Mutations in a minibinder against the Brevundimonas lasso peptide biosynthesis B2 protein

The binder covered a largely hydrophobic, helical surface of the lasso peptide biosynthesis B2 protein from Brevundimonas, with arginines at either end. All binding outcomes reported here were predicted from computed structures of the binder with its target, and neither the outcomes nor the structures were measured.

Target sequence: MEDLLRLAAEELLHPTSAPDDRIPPPALPSARLPAPPPIRPTLRDVATFAVIWIDAVRRRPTLLELSHRYARRAGRRSDPEALAARVEVFRQLLPLAPWTGACLLQAELLLRFVNAAGLDADWVFGVRTFPFLAHCWLQNGDQCVSEAPETLTVYRPILVI

Starting binder sequence: MGWSLEEMKEYFEFFFDLFLRYMLYYNPDSGPEELKERFRKFAEDMLDVLREYLGSDEDLEELAEFFEDQFEKRFEELA

Predicted starting complex, target first:
Amino acid sequence: MEDLLRLAAEELLHPTSAPDDRIPPPALPSARLPAPPPIRPTLRDVATFAVIWIDAVRRRPTLLELSHRYARRAGRRSDPEALAARVEVFRQLLPLAPWTGACLLQAELLLRFVNAAGLDADWVFGVRTFPFLAHCWLQNGDQCVSEAPETLTVYRPILVI
Amino acid sequence: MGWSLEEMKEYFEFFFDLFLRYMLYYNPDSGPEELKERFRKFAEDMLDVLREYLGSDEDLEELAEFFEDQFEKRFEELA
């Protein structure tokens, strides 16, 4: 949590890209993904999740490192039904991890998990004031990927990766 | 992205625990023979995914041998 606040404050003060190279952050999403089909994780999905989890938790990336790792992927769109199915598998796997942290780690885990299936989403960082808080989430165009659009209304997007 | 071979050996218990938790939840009626067969497949999937994260094929081969040895040890304990 404090790492996300620090990263957000650093981005506001010292943007990671020059202004004319920067992809502007998207508008807040207002839609949901479609309902997922009945689906369960396979053991291959467990293996994929486990490796992604270990790799993510063994590192302490800066926002610059995250931006470079996931570089310039903003604006890609995935098939909503395929994405919804993959997100549902992730939702079932997440409780199996011993520790998953807050939104920063969970967004990274989810993004990597959908990437392993050839899908993508925009990773968006936002802030609110009074109190100053930071949050991050995934969106597929106007569709929230990881949470309900109502939970995001208080944030102003400042960065997309 | 280099993972050390020693780190991977330390993570074996996490992989094995995750496998058991999955089987308990999704396949609770599995007997010992099915558990052994499914874990072998799971280990193959783990090594296939790990190929993208390990720094060398030599490390992958040594890890495969380690998983096989640990698999047999742990399943002897279950029998």
């Amino acid at each position: 949590m404090e790492d996300l606040l620090r990263l957000a404050a650093e981005e506001l003060l010292h943007p990671t890209s020059a202004p004319d190279d920067r992809i502007p952050p998207p508008a807040l999403p207002s839609a949901r993904l479609p309902a997922p089909p009945p689906i369960r994780p396979t053991l291959r999905d467990v293996a994929t999740f486990a490796v992604i989890w270990i790799d993510a938790v063994r590192r302490r990336p800066t926002l610059l490192e995250l931006s470079h790792r996931y570089a310039r992927r903003a604006g890609r769109r995935s098939d909503p039904e395929a994405l919804a199915a993959r997100v549902e598998v992730f939702r079932q796997l997440l409780p199996l991890a011993p520790w998953t942290g807050a939104c920063l780690l969970q967004a990274e885990l989810l993004l990597r998990f959908v990437n392993a299936a050839g899908l993508d989403a925009d990773w968006v960082f936002g802030v609110r004031t009074f109190p100053f808080l930071a949050h991050c989430w995934l969106q597929n165009g106007d569709q929230c990927v990881s949470e309900a659009p109502e939970t995001l209304t208080v944030y102003r997007p400042i960065l997309v990766i | 992205m280099g993972w050390s071979l020693e780190e991977m050996k330390e993570y074996f218990e996490f992989f094995f625990d995750l496998f058991l938790r999955y089987m308990l939840y999704y396949n609770p009626d599995s007997g010992p023979e099915e558990l052994k067969e499914r874990f072998r497949k799971f280990a193959e999937d783990m090594l296939d995914v790990l190929r993208e994260y390990l720094g060398s094929d030599e490390d992958l081969e040594e890890l495969a041998e380690f998983f096989e040895d640990q698999f047999e040890k742990r399943f002897e304990e279950l029998a």

The 79-residue binder laid two helices across this surface. Helix 1 ran from target Arg58, past Ile54, Ala50 and Leu96, to the loop bearing Arg40 and Pro41. Helix 2 covered target Leu43, Arg44, Ala47 and Val51. Each round was built on and compared with the current lead, the best design up to that point.

Round 1. The combination of M1K, Y26D, N27E and V49N greatly underperformed the starting design in silico. Binder Tyr26 had rested against target Arg40 and Pro41, binder Asn27 had hydrogen-bonded to that arginine, and binder Val49 had covered target Thr48 and Val51. Binder Met1 had no lasting contact. The variant could not be placed reliably on the target. Polar side chains may have spoiled nonpolar packing, but no single mutation could be blamed, and none was kept.

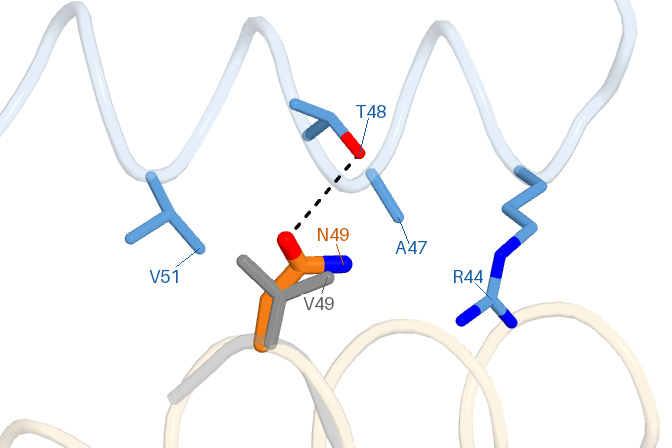
Binder mutation V49N is shown with target Arg44, Ala47, Thr48 and Val51, with the old side chain in gray, the new one in orange and target residues in blue. These views use one predicted model apiece and draw its polar contacts as dashes; the discussion ignores those that don't recur across predictions.

Round 2. With D45K, predicted binding was sharply reduced. Binder Asp45, on helix 2, had formed a salt bridge with target Arg44. Lysine probably introduced repulsion between positive charges, although the variant's position was too uncertain to show this. The starting design remained the current lead.

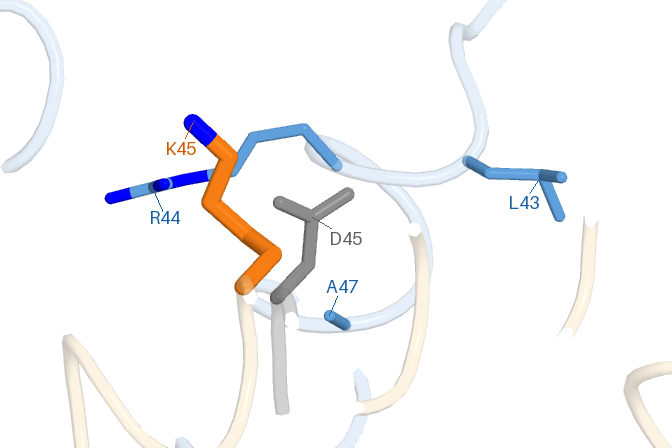
Binder mutation D45K is overlaid on the earlier design's pose, beside target Leu43, Arg44 and Ala47.

Round 3. Y26F and R38M together improved predicted binding. Binder Phe26 kept the ring packing against target Arg40 and Pro41 and the backbone hydrogen bond to Arg40, but lacked the hydroxyl to bond with target Gln92. Binder Met38 lay against target Leu43, as the arginine had, and an uncharged side chain may have suited that leucine better. Nearby, binder Asp45 gained a hydrogen bond to the backbone of target Arg44, and binder Val49 gained contact with target Arg44 and Ala47. Both mutations were carried forward, their separate effects unresolved.

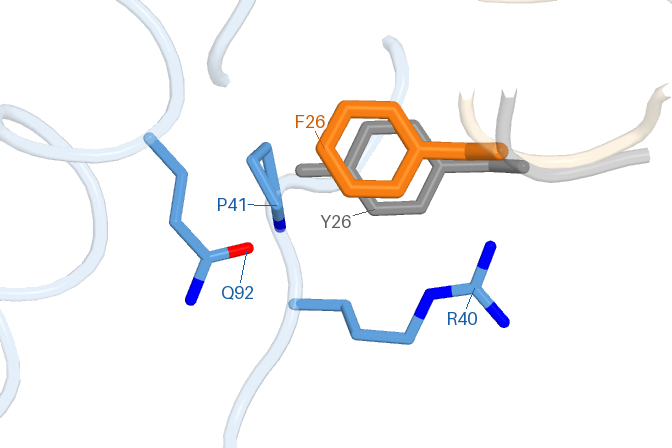
Binder mutation Y26F is shown with target Arg40, Pro41 and Gln92.

Round 4. M46L made the modelled interaction stronger and joined the current lead. Both side chains at this helix 2 position sat against target Ala47, while packing was lost between binder Phe42 and target Leu43 and between binder Asp48 and target Arg44. These contacts did not explain the gain.

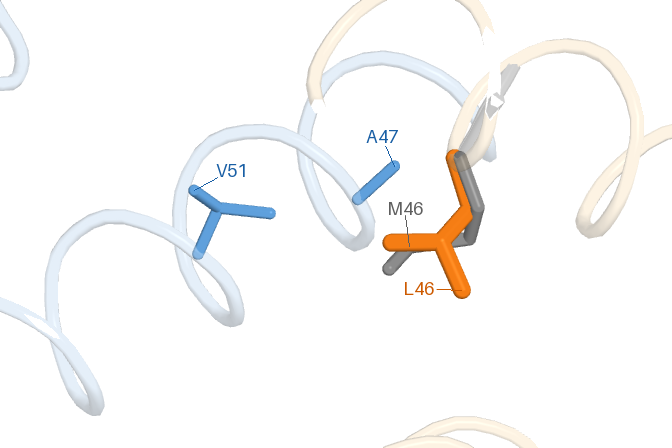
Binder mutation M46L is shown with target Ala47 and Val51.

Round 5. After F14H, F15L, F19Y and M38I, computed binding went down steeply. On helix 1, binder His14 still met target Trp53 and Ile54 but no longer reached Ala50 or Pro98. Binder Leu15 exchanged target Val51 for Ile54, binder Tyr19 added target Val46, and binder Ile38 stayed on target Leu43. Binder Leu18 also lost target Val46. Poorer coverage of the hydrophobic patch was a plausible cause, and the whole set was dropped.

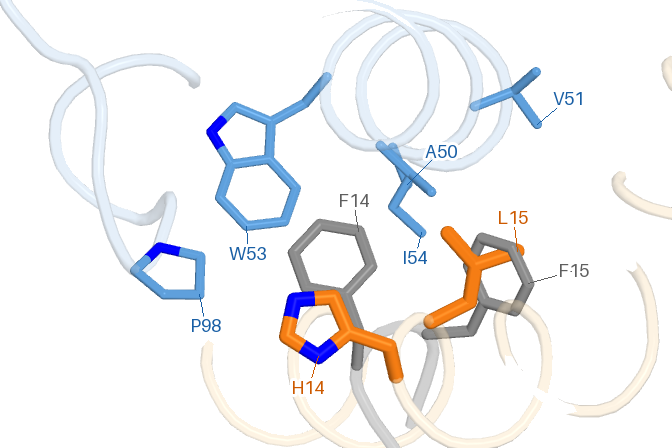
Binder mutations F14H and F15L are shown with target Ala50, Val51, Trp53, Ile54 and Pro98.

Round 6. E13P left predicted binding essentially unchanged and was not adopted in this round. Neither side chain made a persistent contact with the target. Proline often disrupts helices, but it carried no evident cost at this point in helix 1.

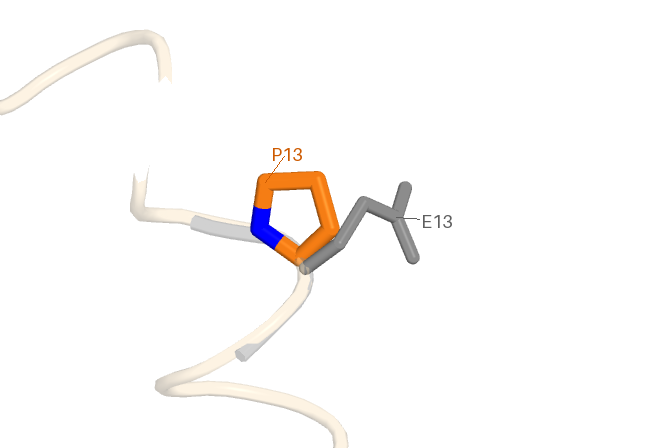
Binder mutation E13P is shown, with no target residue near enough to draw.

Round 7. Y11G performed about as well as the current lead in silico. Binder Tyr11 had leaned on target Ile54 and Arg58, which glycine only grazed. The salt bridge from binder Glu7 to target Arg58 also disappeared, while binder Leu18 gained target Phe49. The ring appeared dispensable in this design, but with no improvement, tyrosine stayed.

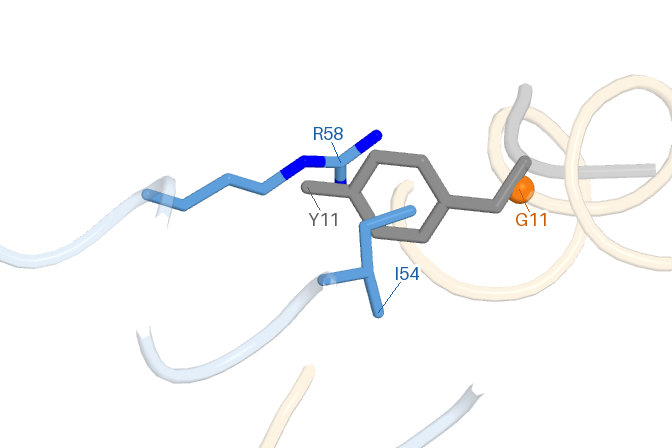
Binder mutation Y11G is shown with target Ile54 and Arg58.

Round 8. A variant carrying E13P, F14E, L18F and Y25R outperformed the current lead in silico. Binder Leu18 had touched target Val46, Ala50 and Leu96, whereas the larger Phe18 spread across target Phe49, Ala50, Trp53, Leu96 and Ala97. It thus took over part of the surface vacated by binder Phe14. The new Glu14 kept contact with target Ile54 and formed a salt bridge with target Arg58, where binder Glu10 also replaced Glu7 as a partner. Binder Arg25 only brushed target Leu96, binder Pro13 had no regular partner, and binder Asp45 lost its salt bridge to target Arg44. A ring on the hydrophobic patch and an acid beside the arginine may have complemented each other, although neither was tested alone. All four mutations were carried forward.

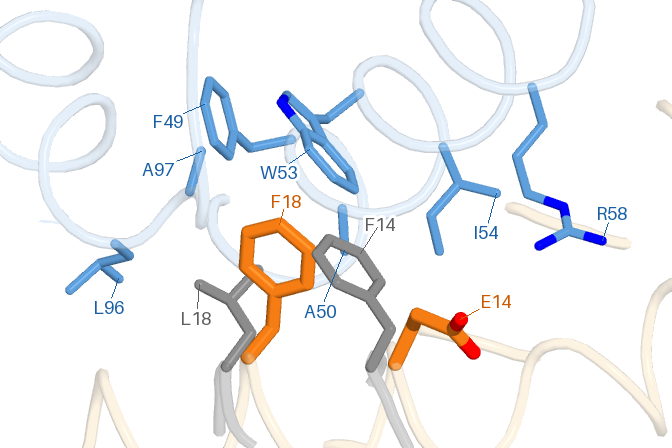
Binder mutations L18F and F14E are shown with target Phe49, Ala50, Trp53, Ile54, Arg58, Leu96 and Ala97.

Round 9. With W3E, Y11T, M38V and F42V, the modelled interaction became much weaker. Binder Trp3, in the N-terminal loop, had covered target Val51 and Ile54 and hydrogen-bonded to Asp55. Glutamate instead put a negative charge near that aspartate. Binder Val42 retained target Leu43 but lost Val46 and Ala47, while binder Thr11 and Val38 kept their packing partners. Repulsion and reduced hydrophobic contact probably both contributed, and the set was discarded.

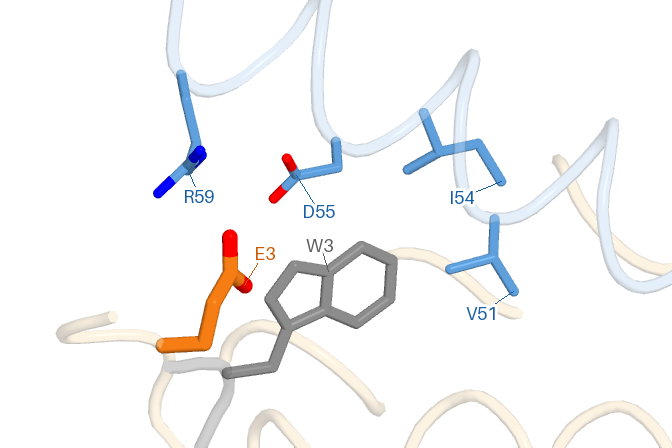
Binder mutation W3E is shown with target Val51, Ile54, Asp55 and Arg59.

Round 10. Y11F with R21K produced no clear shift in computed binding. Binder Phe11 still lay against target Ile54 and Arg58, though without the hydrogen bond to the latter. Binder Lys21, like arginine a long hydrogen-bond donor, preserved the bond to the backbone of target Leu96. Neither conservative mutation was retained.

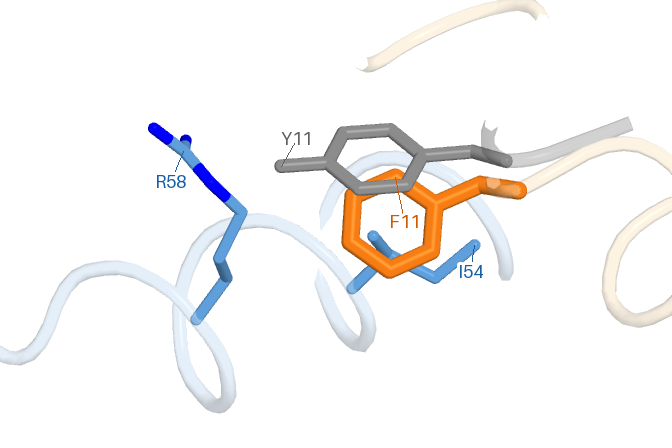
Binder mutation Y11F is shown with target Ile54 and Arg58.

Round 11. For V49Y, predicted binding was about the same. The tyrosine on helix 2 kept target Thr48 and Val51 but lost Arg44 and Ala47, while binder Asp45 regained its salt bridge to target Arg44. Gains and losses may have balanced, and valine stayed.

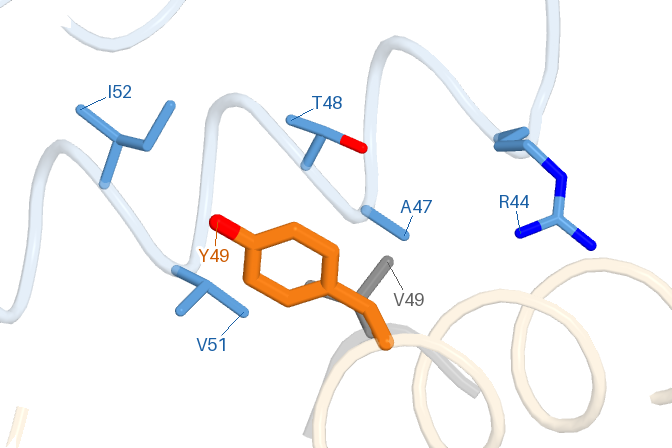
Binder mutation V49Y is shown with target Arg44, Ala47, Thr48, Val51 and Ile52.

Round 12. Together, Y11W, E14D, F18M and Y53D roughly matched the current lead in silico. Binder Asp14 maintained the salt bridge to target Arg58, binder Met18 covered the phenylalanine's patch except for target Leu96, and binder Trp11 remained on target Ile54 and Arg58. Binder Asp53 lost contact with target Val51, and binder Trp3 shifted from its usual partners to target Arg58. Keeping an acid at binder position 14 and a hydrophobic residue at 18 may have sustained the interface. The set was not adopted.

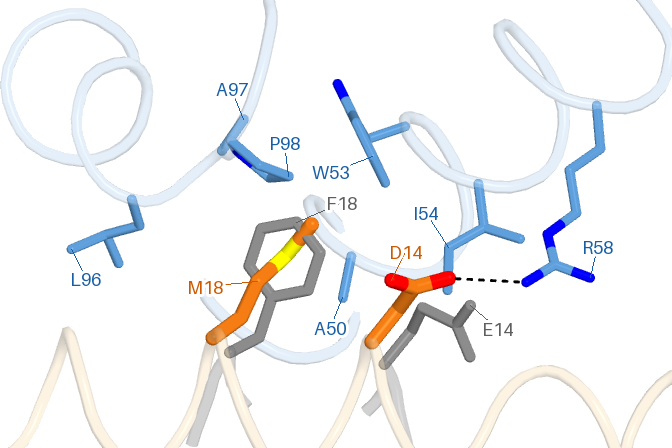
Binder mutations F18M and E14D are shown with target Ala50, Trp53, Ile54, Arg58, Leu96, Ala97 and Pro98.

Round 13. When M1S was paired with Y11F, computed binding held about level. Serine gave up the contacts of binder Met1 with target Arg69 and Arg112, and binder Phe11 again packed without hydrogen-bonding to target Arg58. These interactions seemed to add little, and the current lead stood.

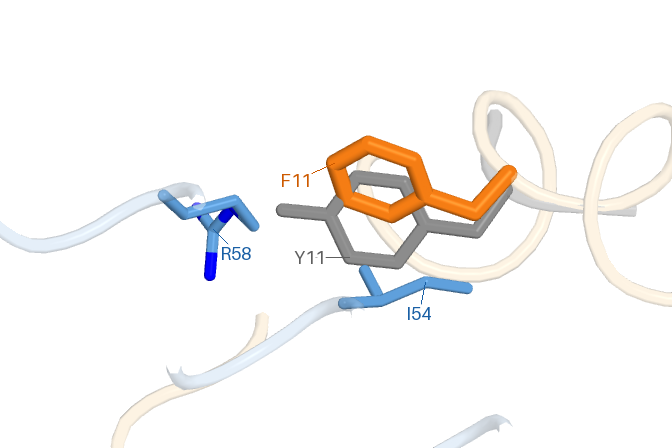
Binder mutation Y11F is shown beside target Ile54 and Arg58.

Round 14. W3F and Y11F left the modelled interaction about as strong as before. Binder Phe3 touched target Asp55 but lost the hydrogen bond to it and the packing on Val51 and Ile54, while binder Phe11 behaved as previously. This suggested that losing the tryptophan's contacts did not by itself account for round 9. Neither mutation was kept.

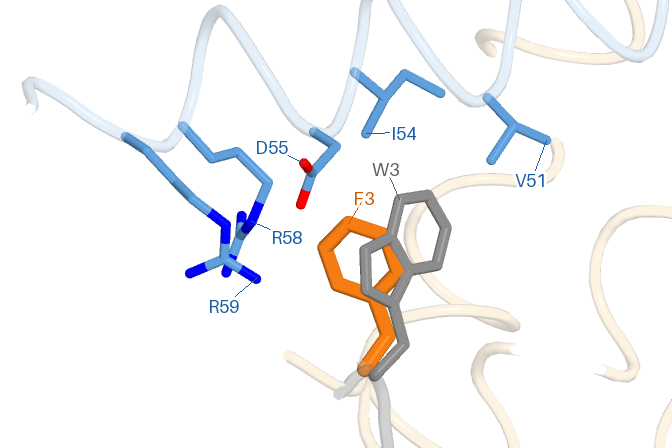
Binder mutation W3F is shown with target Val51, Ile54, Asp55, Arg58 and Arg59.

Round 15. R21H had no appreciable effect on predicted binding. The shorter histidine scarcely reached target Leu96 and lost the hydrogen bond to its backbone, implying that this bond was not essential. Binder Arg21 was retained.

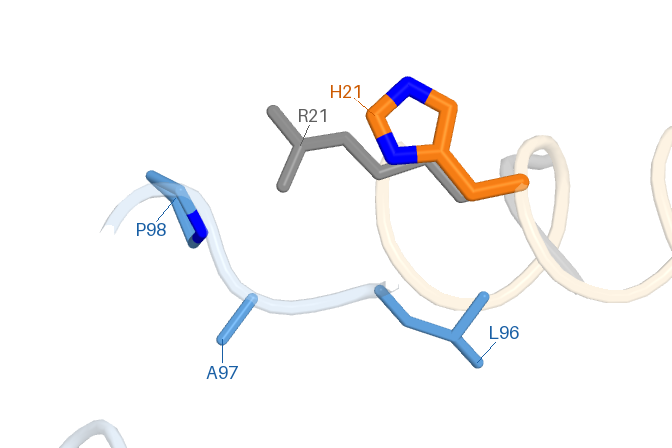
Binder mutation R21H is shown with target Leu96, Ala97 and Pro98.

Round 16. F18W performed on a par with the current lead in silico. Tryptophan covered the same patch and extended to target Pro98, but target Arg58 lost its salt bridge with binder Glu10 and its hydrogen bond with binder Tyr11. The larger ring brought no net benefit and was not adopted.

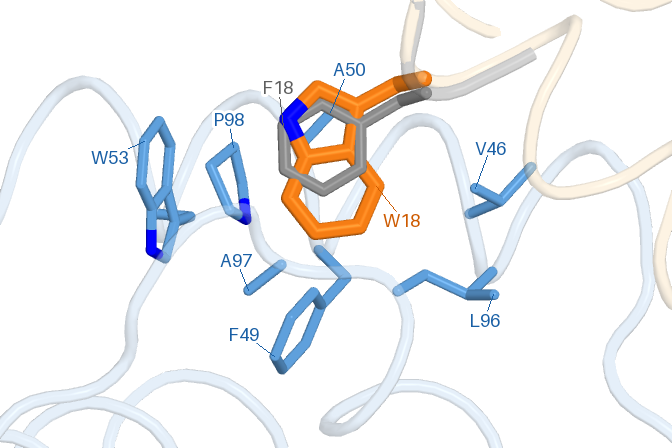
Binder mutation F18W is shown with target Val46, Phe49, Ala50, Trp53, Leu96, Ala97 and Pro98.

The best design overall came from round 8 and far outperformed the starting binder in silico, with a confidently predicted interface. It carried E13P, F14E, L18F, Y25R, Y26F, R38M and M46L.

Final binder sequence: MGWSLEEMKEYFPEFFDFFLRYMLRFNPDSGPEELKEMFRKFAEDLLDVLREYLGSDEDLEELAEFFEDQFEKRFEELA

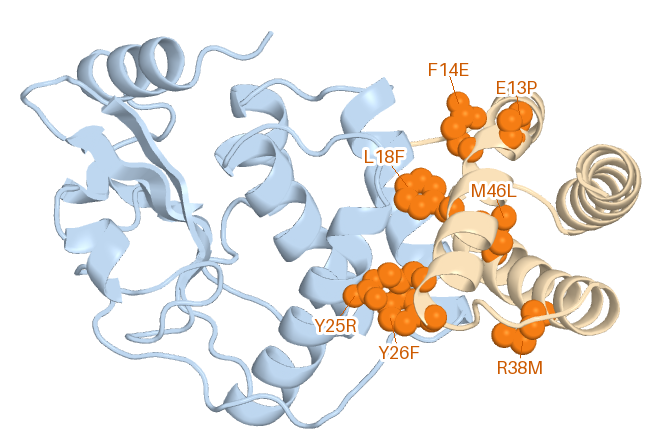
The whole final complex is shown with the target in pale blue, the binder in pale orange and the side chains that differ from the start as orange spheres.

The predictions favored a hydrophobic center flanked by acids. On helix 1, they favored a sizeable nonpolar residue at binder position 18, facing target Phe49, Ala50 and Trp53, together with an acid at binder position 14 for target Arg58. Binder Phe15, Phe19, Tyr22 and Phe26 continued the aromatic surface toward target Pro41, although Tyr22 was never varied. On helix 2, the favored design used nonpolar Met38, Phe42, Leu46 and Val49 to cover the target from Leu43 to Val51, with binder Asp45 and Asp48 beside target Arg44. Binder positions 1, 11, 13 and 21 tolerated change.

The clearest feature to avoid was a positive charge at binder position 45. With less certainty, because the mutations came in groups, the predictions also disfavored an acid at binder position 3 near target Asp55, small polar residues at binder positions 26 and 49, and smaller replacements for the binder's rings at 15 and 42.